Side-chain variants of a minibinder against a DUF4065 domain-containing protein

The binder covered a surface of helices and loops on a DUF4065 domain-containing protein from Bacillota, where tryptophan, tyrosine and leucine side chains lay among small residues such as serine and alanine. All structures, and every gain, loss or lack of change in binding, were estimated by computation and not measured.

Target sequence: MVYDVLDISEYVLNYCETKGKPISNLKLQKILFYIQCEYIRQNKGLLFDNQMECWTYGICIPDSYLHYASWSSTDIFGVKLMEGISFDNETKRIINRVVDQYIDWKVWYLVELNQKEKIWKNNFIQGYDYTDIGYYKINHKELIEYVLGGSYESKM

Starting binder, 93 residues: MSGLSAEELRARIVKYKKEIKKVAKRLLKLIDRYLRVHAAREAAAAGAGTGGPDYIDEEEFNRLFARIIYELHLSDTLLHKLFLAQEALAALQ

Computed backbone of the complex, before any changes:
Amino acid sequence: MVYDVLDISEYVLNYCETKGKPISNLKLQKILFYIQCEYIRQNKGLLFDNQMECWTYGICIPDSYLHYASWSSTDIFGVKLMEGISFDNETKRIINRVVDQYIDWKVWYLVELNQKEKIWKNNFIQGYDYTDIGYYKINHKELIEYVLGGSYESKM
Amino acid sequence: MSGLSAEELRARIVKYKKEIKKVAKRLLKLIDRYLRVHAAREAAAAGAGTGGPDYIDEEEFNRLFARIIYELHLSDTLLHKLFLAQEALAALQ
Repeated sequence: MVYDVLDISEYVLNYCETKGKPISNLKLQKILFYIQCEYIRQNKGLLFDNQMECWTYGICIPDSYLHYASWSSTDIFGVKLMEGISFDNETKRIINRVVDQYIDWKVWYLVELNQKEKIWKNNFIQGYDYTDIGYYKINHKELIEYVLGGSYESKM
Repeated sequence: MSGLSAEELRARIVKYKKEIKKVAKRLLKLIDRYLRVHAAREAAAAGAGTGGPDYIDEEEFNRLFARIIYELHLSDTLLHKLFLAQEALAALQ
């Protein structure tokens, strides 16, 4: 059961807004990474297969980041769940628990946490203004091994 | 931000919020153009030709993409500066 990250993103943004705590695009990216990691830890497979990349402010999912880019760095409001999108109860539980863990964090503490992950720290390449800094693309197998191989410690 | 007065910090907070809104307006226009250009390039790759108003060549497309990435990073940099100013102001109170 592999989803598109945009379906996960819609769910997360809607969930945060219904709790009265909307989040920015950058915070969404950090939360999506930890959702994926926790899902892999519990299910031994990916929740979504969209590319993850090592960027300046941590691991980013460009498909999601660019989709919400028009919000720039402001909190995202008004996201409605698309009709016909359904997550099973275990998937919702994992998503909700990760979101609940981080929803009150200031995004820059999540950035710091993310920059301590060895998968980012060992692979990030700093660039300049008009090039895409952080071009490292995280391989799916590499991510699964990072999570299951003991380098990732669950923050749950 | 260490050493700034509360008045100076409040002024910076106002400035950063204003700059973030300006970036958001630029990003809206850039993303709209990116989506049209991407569709035109996909259509050209599928054989529809390059004569439409939204088609641009690869070099210009790469510059458009680079501009979007620049604006996104600028916005997140401004958000970081805003955070630091807000934290410094809270520490004075």

Binder helix 2 supplied most of the starting interface, running from target Leu66 past Tyr65 and Ser73 to Trp108, while helix 1 reached target Ala69 and Ser72. Each mutant was compared with its parent, the best design up to that point.

Mutant 1. Predicted affinity following E87T turned out lower, and the parent was kept. Binder Glu87, late in helix 2, had only grazed target Tyr109. The mutant could not be placed reliably on the target, so its contacts offered no explanation for the loss.

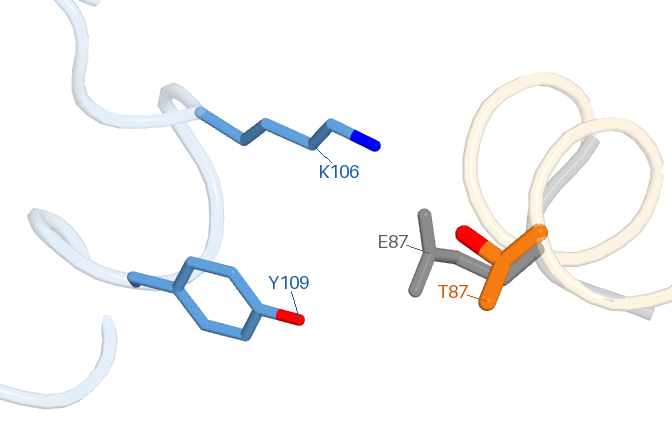
E87T laid onto the parent's pose near target Lys106 and Tyr109, with the old side chain gray, the new one orange and target residues blue. Here and below, any dashes link polar atoms that lie close in one sampled model; the text goes by what most predictions agree on, which may be fewer bonds.

Mutant 2. When L79E was introduced into the parent, modelled binding was greatly improved, and this mutant became the parent. Binder Leu79, in helix 2, had rested against target Ser73 and Trp108. Glutamate left the tryptophan but stayed against Ser73 and formed a hydrogen bond to it. A carboxylate able to accept a hydrogen bond probably suited this polar spot better than a hydrocarbon did.

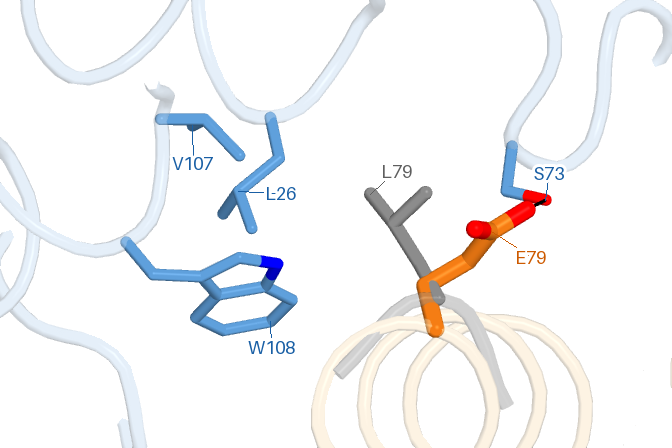
L79E with target Leu26, Ser73, Val107 and Trp108.

Mutant 3. The predicted consequence of H73V was preserved binding, and the swap was not adopted. Binder His73, in helix 2, had lain against target Thr56, Tyr57 and Tyr130. Valine retained only Tyr130 of these but also met target Trp55, and the new hydrophobic contact may have offset those given up.

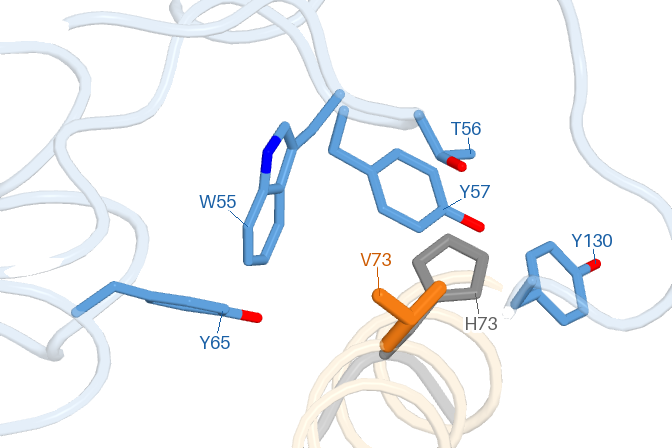
H73V among target Trp55, Thr56, Tyr57, Tyr65 and Tyr130.

Mutant 4. Under the T77A swap, the computed interaction with the target was essentially unaffected, so the parent stood. Binder Thr77, in helix 2, had both touched and hydrogen-bonded to target Tyr57. Alanine, lacking a hydroxyl, kept only the nonpolar contact, which suggested that the bond added little net stability.

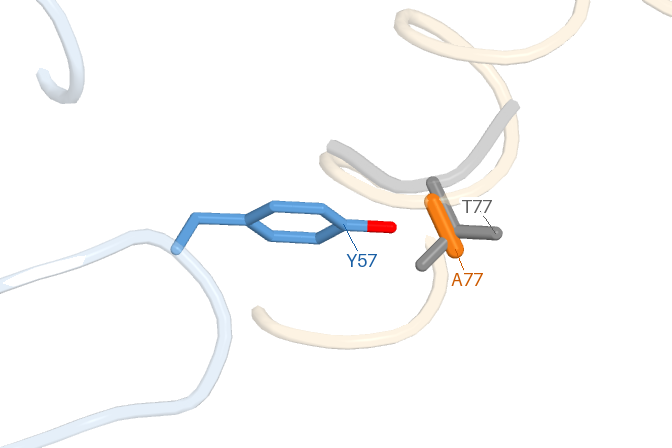
T77A beside target Tyr57.

Mutant 5. Expected affinity following S75A turned out about the same, and serine was retained. Binder Ser75, in helix 2, had hydrogen-bonded to target Ser72 and Ser73, which alanine scarcely reached. Binder Leu72 gained contact with target Ser72, while binder Ile69 parted from target Trp55. The serine's bonds appeared dispensable, perhaps because water could satisfy the same groups.

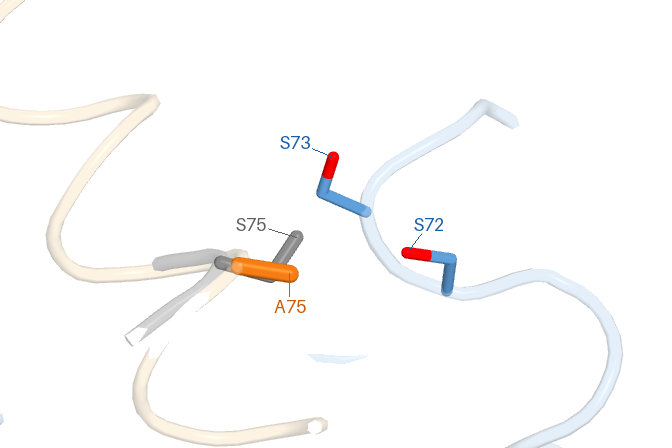
S75A opposite target Ser72 and Ser73.

Mutant 6. When L72F was introduced, predicted binding was weakened, and the swap was dropped. Binder Leu72, in helix 2, had sat against target Tyr65 and Ala69, and phenylalanine extended this to Trp55 and Leu66. However, binder Leu27, Ile31 and His73 lost touch with target Ser72, Ser70 and Tyr57, respectively. The larger ring may have made its own contacts at the price of holding neighbouring side chains off the surface.

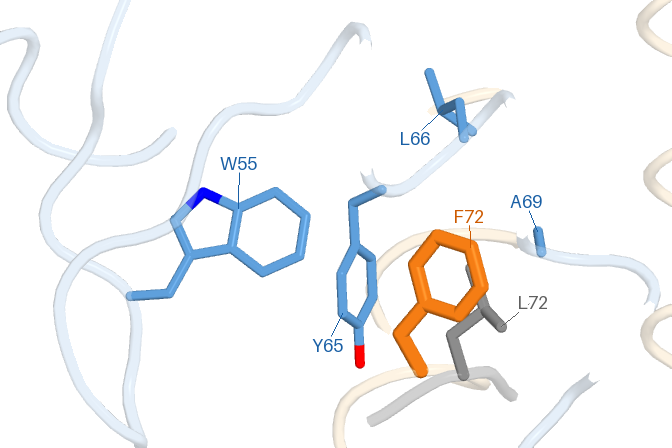
L72F with target Trp55, Tyr65, Leu66 and Ala69.

Mutant 7. The modelled consequence of E79K was greatly weakened binding, so binder Glu79 stayed. Lysine still lay against target Ser73, but now bonded to its backbone and also reached target Trp108. Binder Ser75 gained a bond to the same backbone, and binder Phe83 lost target Tyr109. Both lysine and leucine touched Trp108 and fared far worse than glutamate, suggesting a preference for the carboxylate over mere length or polarity.

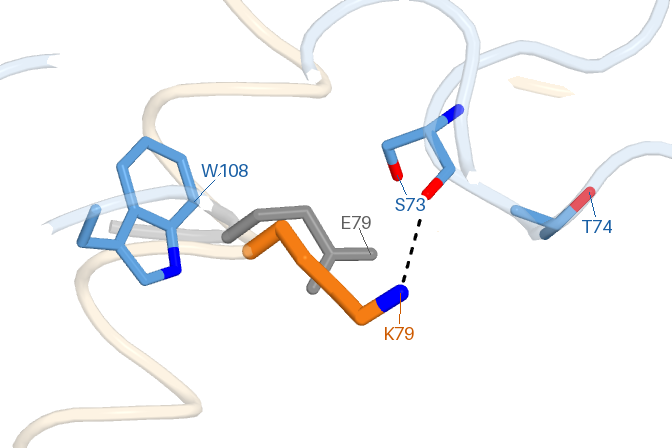
E79K near target Ser73, Thr74 and Trp108.

Mutant 8. With H80R, interaction with the target was predicted to be little affected, and the parent was unchanged. Binder His80, in helix 2, had leaned on target Trp108. Arginine kept that contact and added target Tyr57, while binder Ala66 met target Tyr130. Both side chains have flat ends that can lie against aromatic rings, which may explain why either served.

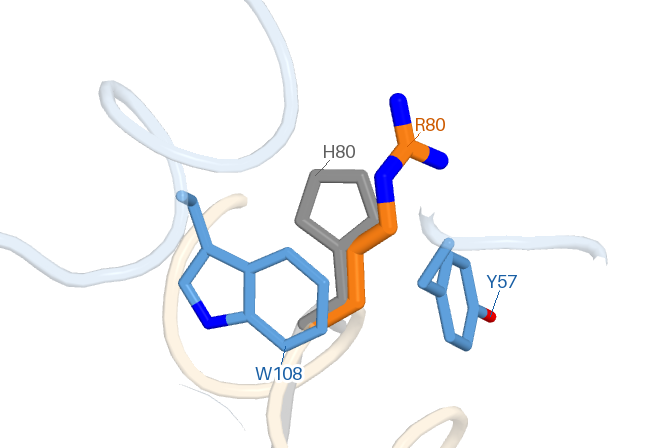
H80R with target Tyr57 and Trp108.

Mutant 9. Computed affinity following T77Y turned out essentially unchanged, and threonine remained. Tyrosine gave up the hydrogen bond and contact with target Tyr57 and lay against target Tyr130 instead, while binder His80 picked up Tyr57. Together with the alanine result, this pointed to a position tolerant of both small and large side chains.

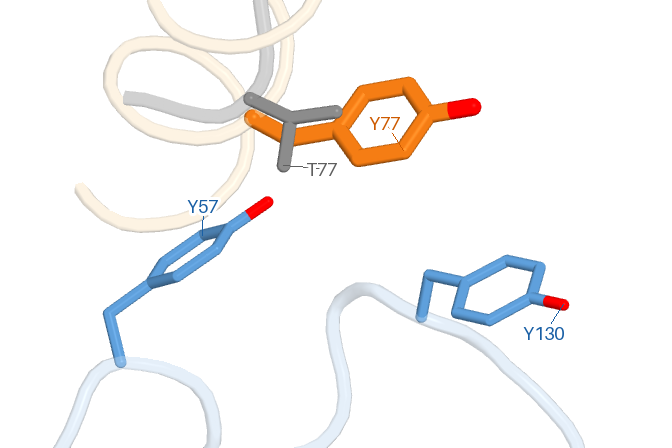
T77Y with target Tyr57 and Tyr130.

Mutant 10. When L72V was introduced into the parent, modelled binding was weakened, and leucine was kept. The shorter valine still touched target Tyr65 but no longer Ala69, and binder Ser75 lost its hydrogen bond to target Ser73. Since phenylalanine had also done worse, the site seemed to call for leucine's intermediate size and shape.

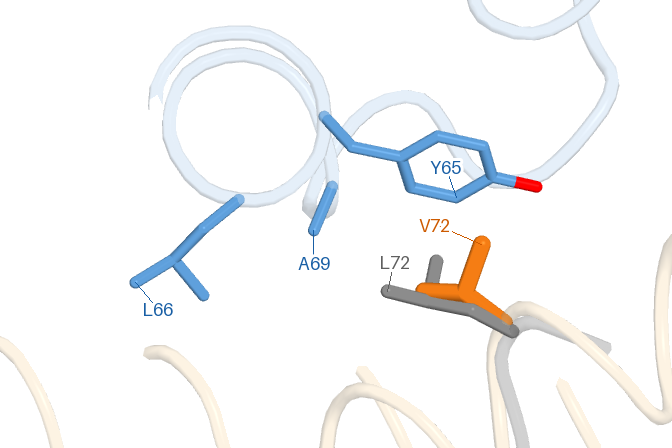
L72V facing target Tyr65, Leu66 and Ala69.

Mutant 11. The expected consequence of S75N was weakened binding, and the swap was set aside. Asparagine maintained a hydrogen bond to target Ser72 but not to Ser73. That loss alone was an unlikely cause, because alanine had forgone these bonds without penalty. More plausibly, the bulkier amide fitted poorly against the target loop.

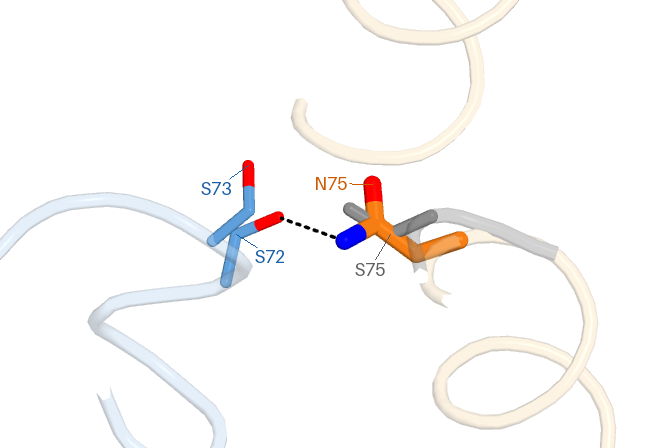
S75N beside target Ser72 and Ser73.

Mutant 12. Under the F83L swap, the predicted interaction was strongly disfavoured, and the parent stood. Binder Phe83, in helix 2, had spread across target Lys106, Trp108 and Tyr109, whereas leucine only brushed Trp108. The binder moved on the target, and its Glu79 lost the hydrogen bond to target Ser73. The broad aromatic face probably anchored this end of the helix in a way that a branched aliphatic group could not.

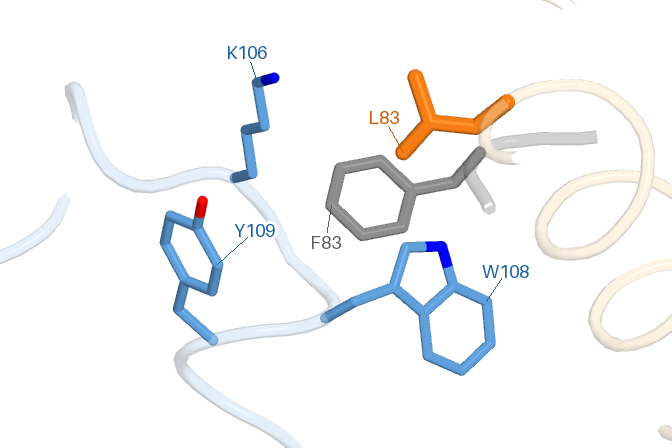
F83L with target Lys106, Trp108 and Tyr109.

Mutant 13. Modelled affinity following D76G turned out far lower, so aspartate was retained. Binder Asp76, in helix 2, had contacted target Leu26 and Tyr57 and hydrogen-bonded to Tyr65. Glycine made only glancing contact with target Tyr57 and Trp108, and the binder settled differently. Its Leu72 gained target Trp55 and its Thr77 formed a backbone hydrogen bond with target Tyr57, but its Leu27, Ile31 and Phe65 separated from target Ser72, Ser70 and Leu66, respectively. The aspartate likely held the helix in register, although glycine's flexibility may also have contributed.

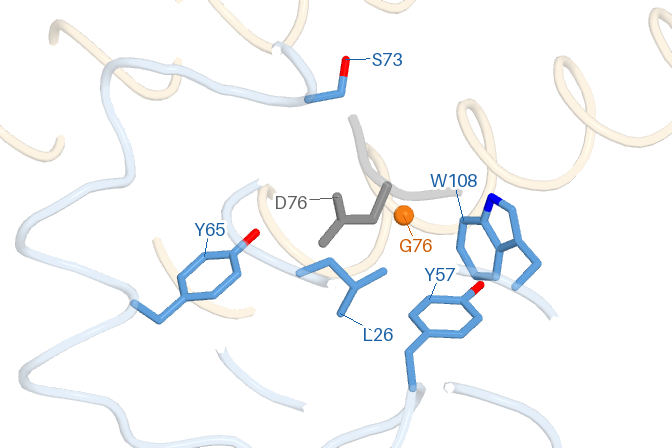
D76G among target Leu26, Tyr57, Tyr65, Ser73 and Trp108.

Mutant 14. When H73F was introduced, computed binding was left essentially unchanged, and the swap was not carried forward. Phenylalanine met target Thr56, Tyr57 and Tyr130, just as histidine had. With valine also tolerated, the histidine's ring nitrogens appeared unnecessary.

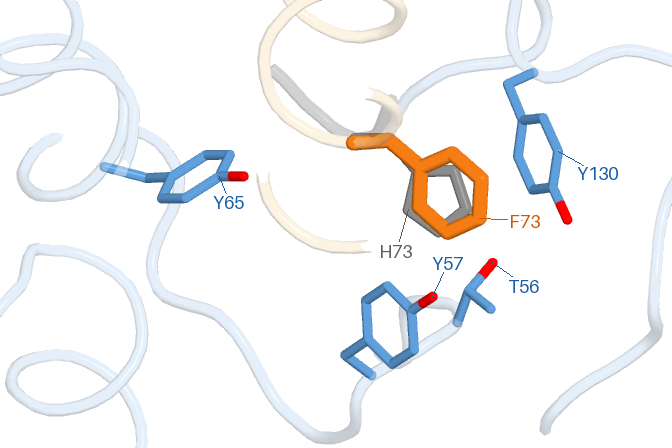
H73F with target Thr56, Tyr57, Tyr65 and Tyr130.

Mutant 15. The predicted consequence of I31G was greatly strengthened binding, and the swap was kept. Binder Ile31, in helix 1, had pressed against target Ala69 and Ser70, which glycine hardly contacted. Binder Leu35 now reached target His67 and binder Ile68 reached target Leu66, although binder Ser75 lost its hydrogen bonds to target Ser72 and Ser73. Removing the branched side chain may have let both binder helices seat more closely on the target helix, outweighing glycine's usual cost to helix stability.

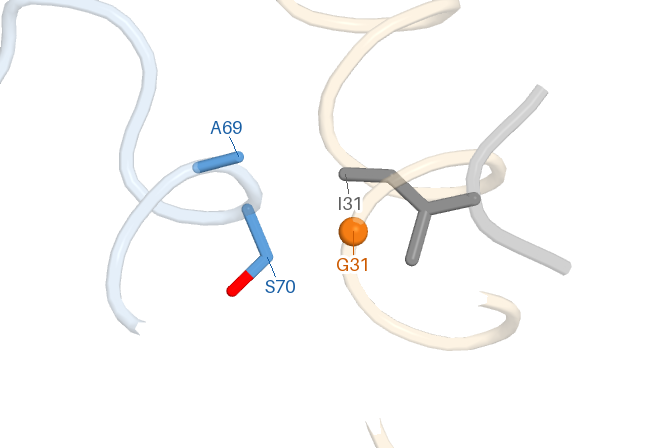
I31G opposite target Ala69 and Ser70.

The best design overall carried L79E+I31G. It was predicted to bind far better than the start, and its interface was modelled with confidence.

Final sequence: MSGLSAEELRARIVKYKKEIKKVAKRLLKLGDRYLRVHAAREAAAAGAGTGGPDYIDEEEFNRLFARIIYELHLSDTLEHKLFLAQEALAALQ

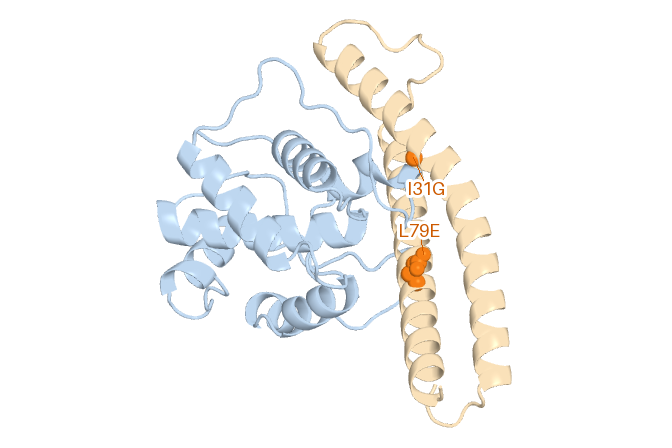
The whole final complex, with the target pale blue, the binder pale orange and the side chains that differ from the start (L79E+I31G) as orange spheres.

Taken together, the predictions favoured an interface carried by binder Leu72, Asp76, Glu79 and Phe83 along helix 2. These provided, in order, a medium-sized aliphatic group against target Tyr65 and Ala69, a short carboxylate bonded to target Tyr65, a longer carboxylate bonded to target Ser73, and an aromatic ring on target Trp108 and Tyr109. In helix 1, they favoured minimal bulk at binder position 31, opposite target Ala69 and Ser70. Glutamate was also preferred to threonine at binder position 87, where it formed a salt bridge with target Lys106 in the final model.

Binder positions 73, 77 and 80 accepted the alternatives tried without clear benefit, and position 75 did best with a small residue, either serine or alanine. The predictions argued against phenylalanine or valine at binder position 72, asparagine at 75, glycine at 76, leucine or lysine at 79, leucine at 83 and isoleucine at 31. Throughout, they favoured side chains matched in size and chemistry to the local surface over those that simply touched more of it.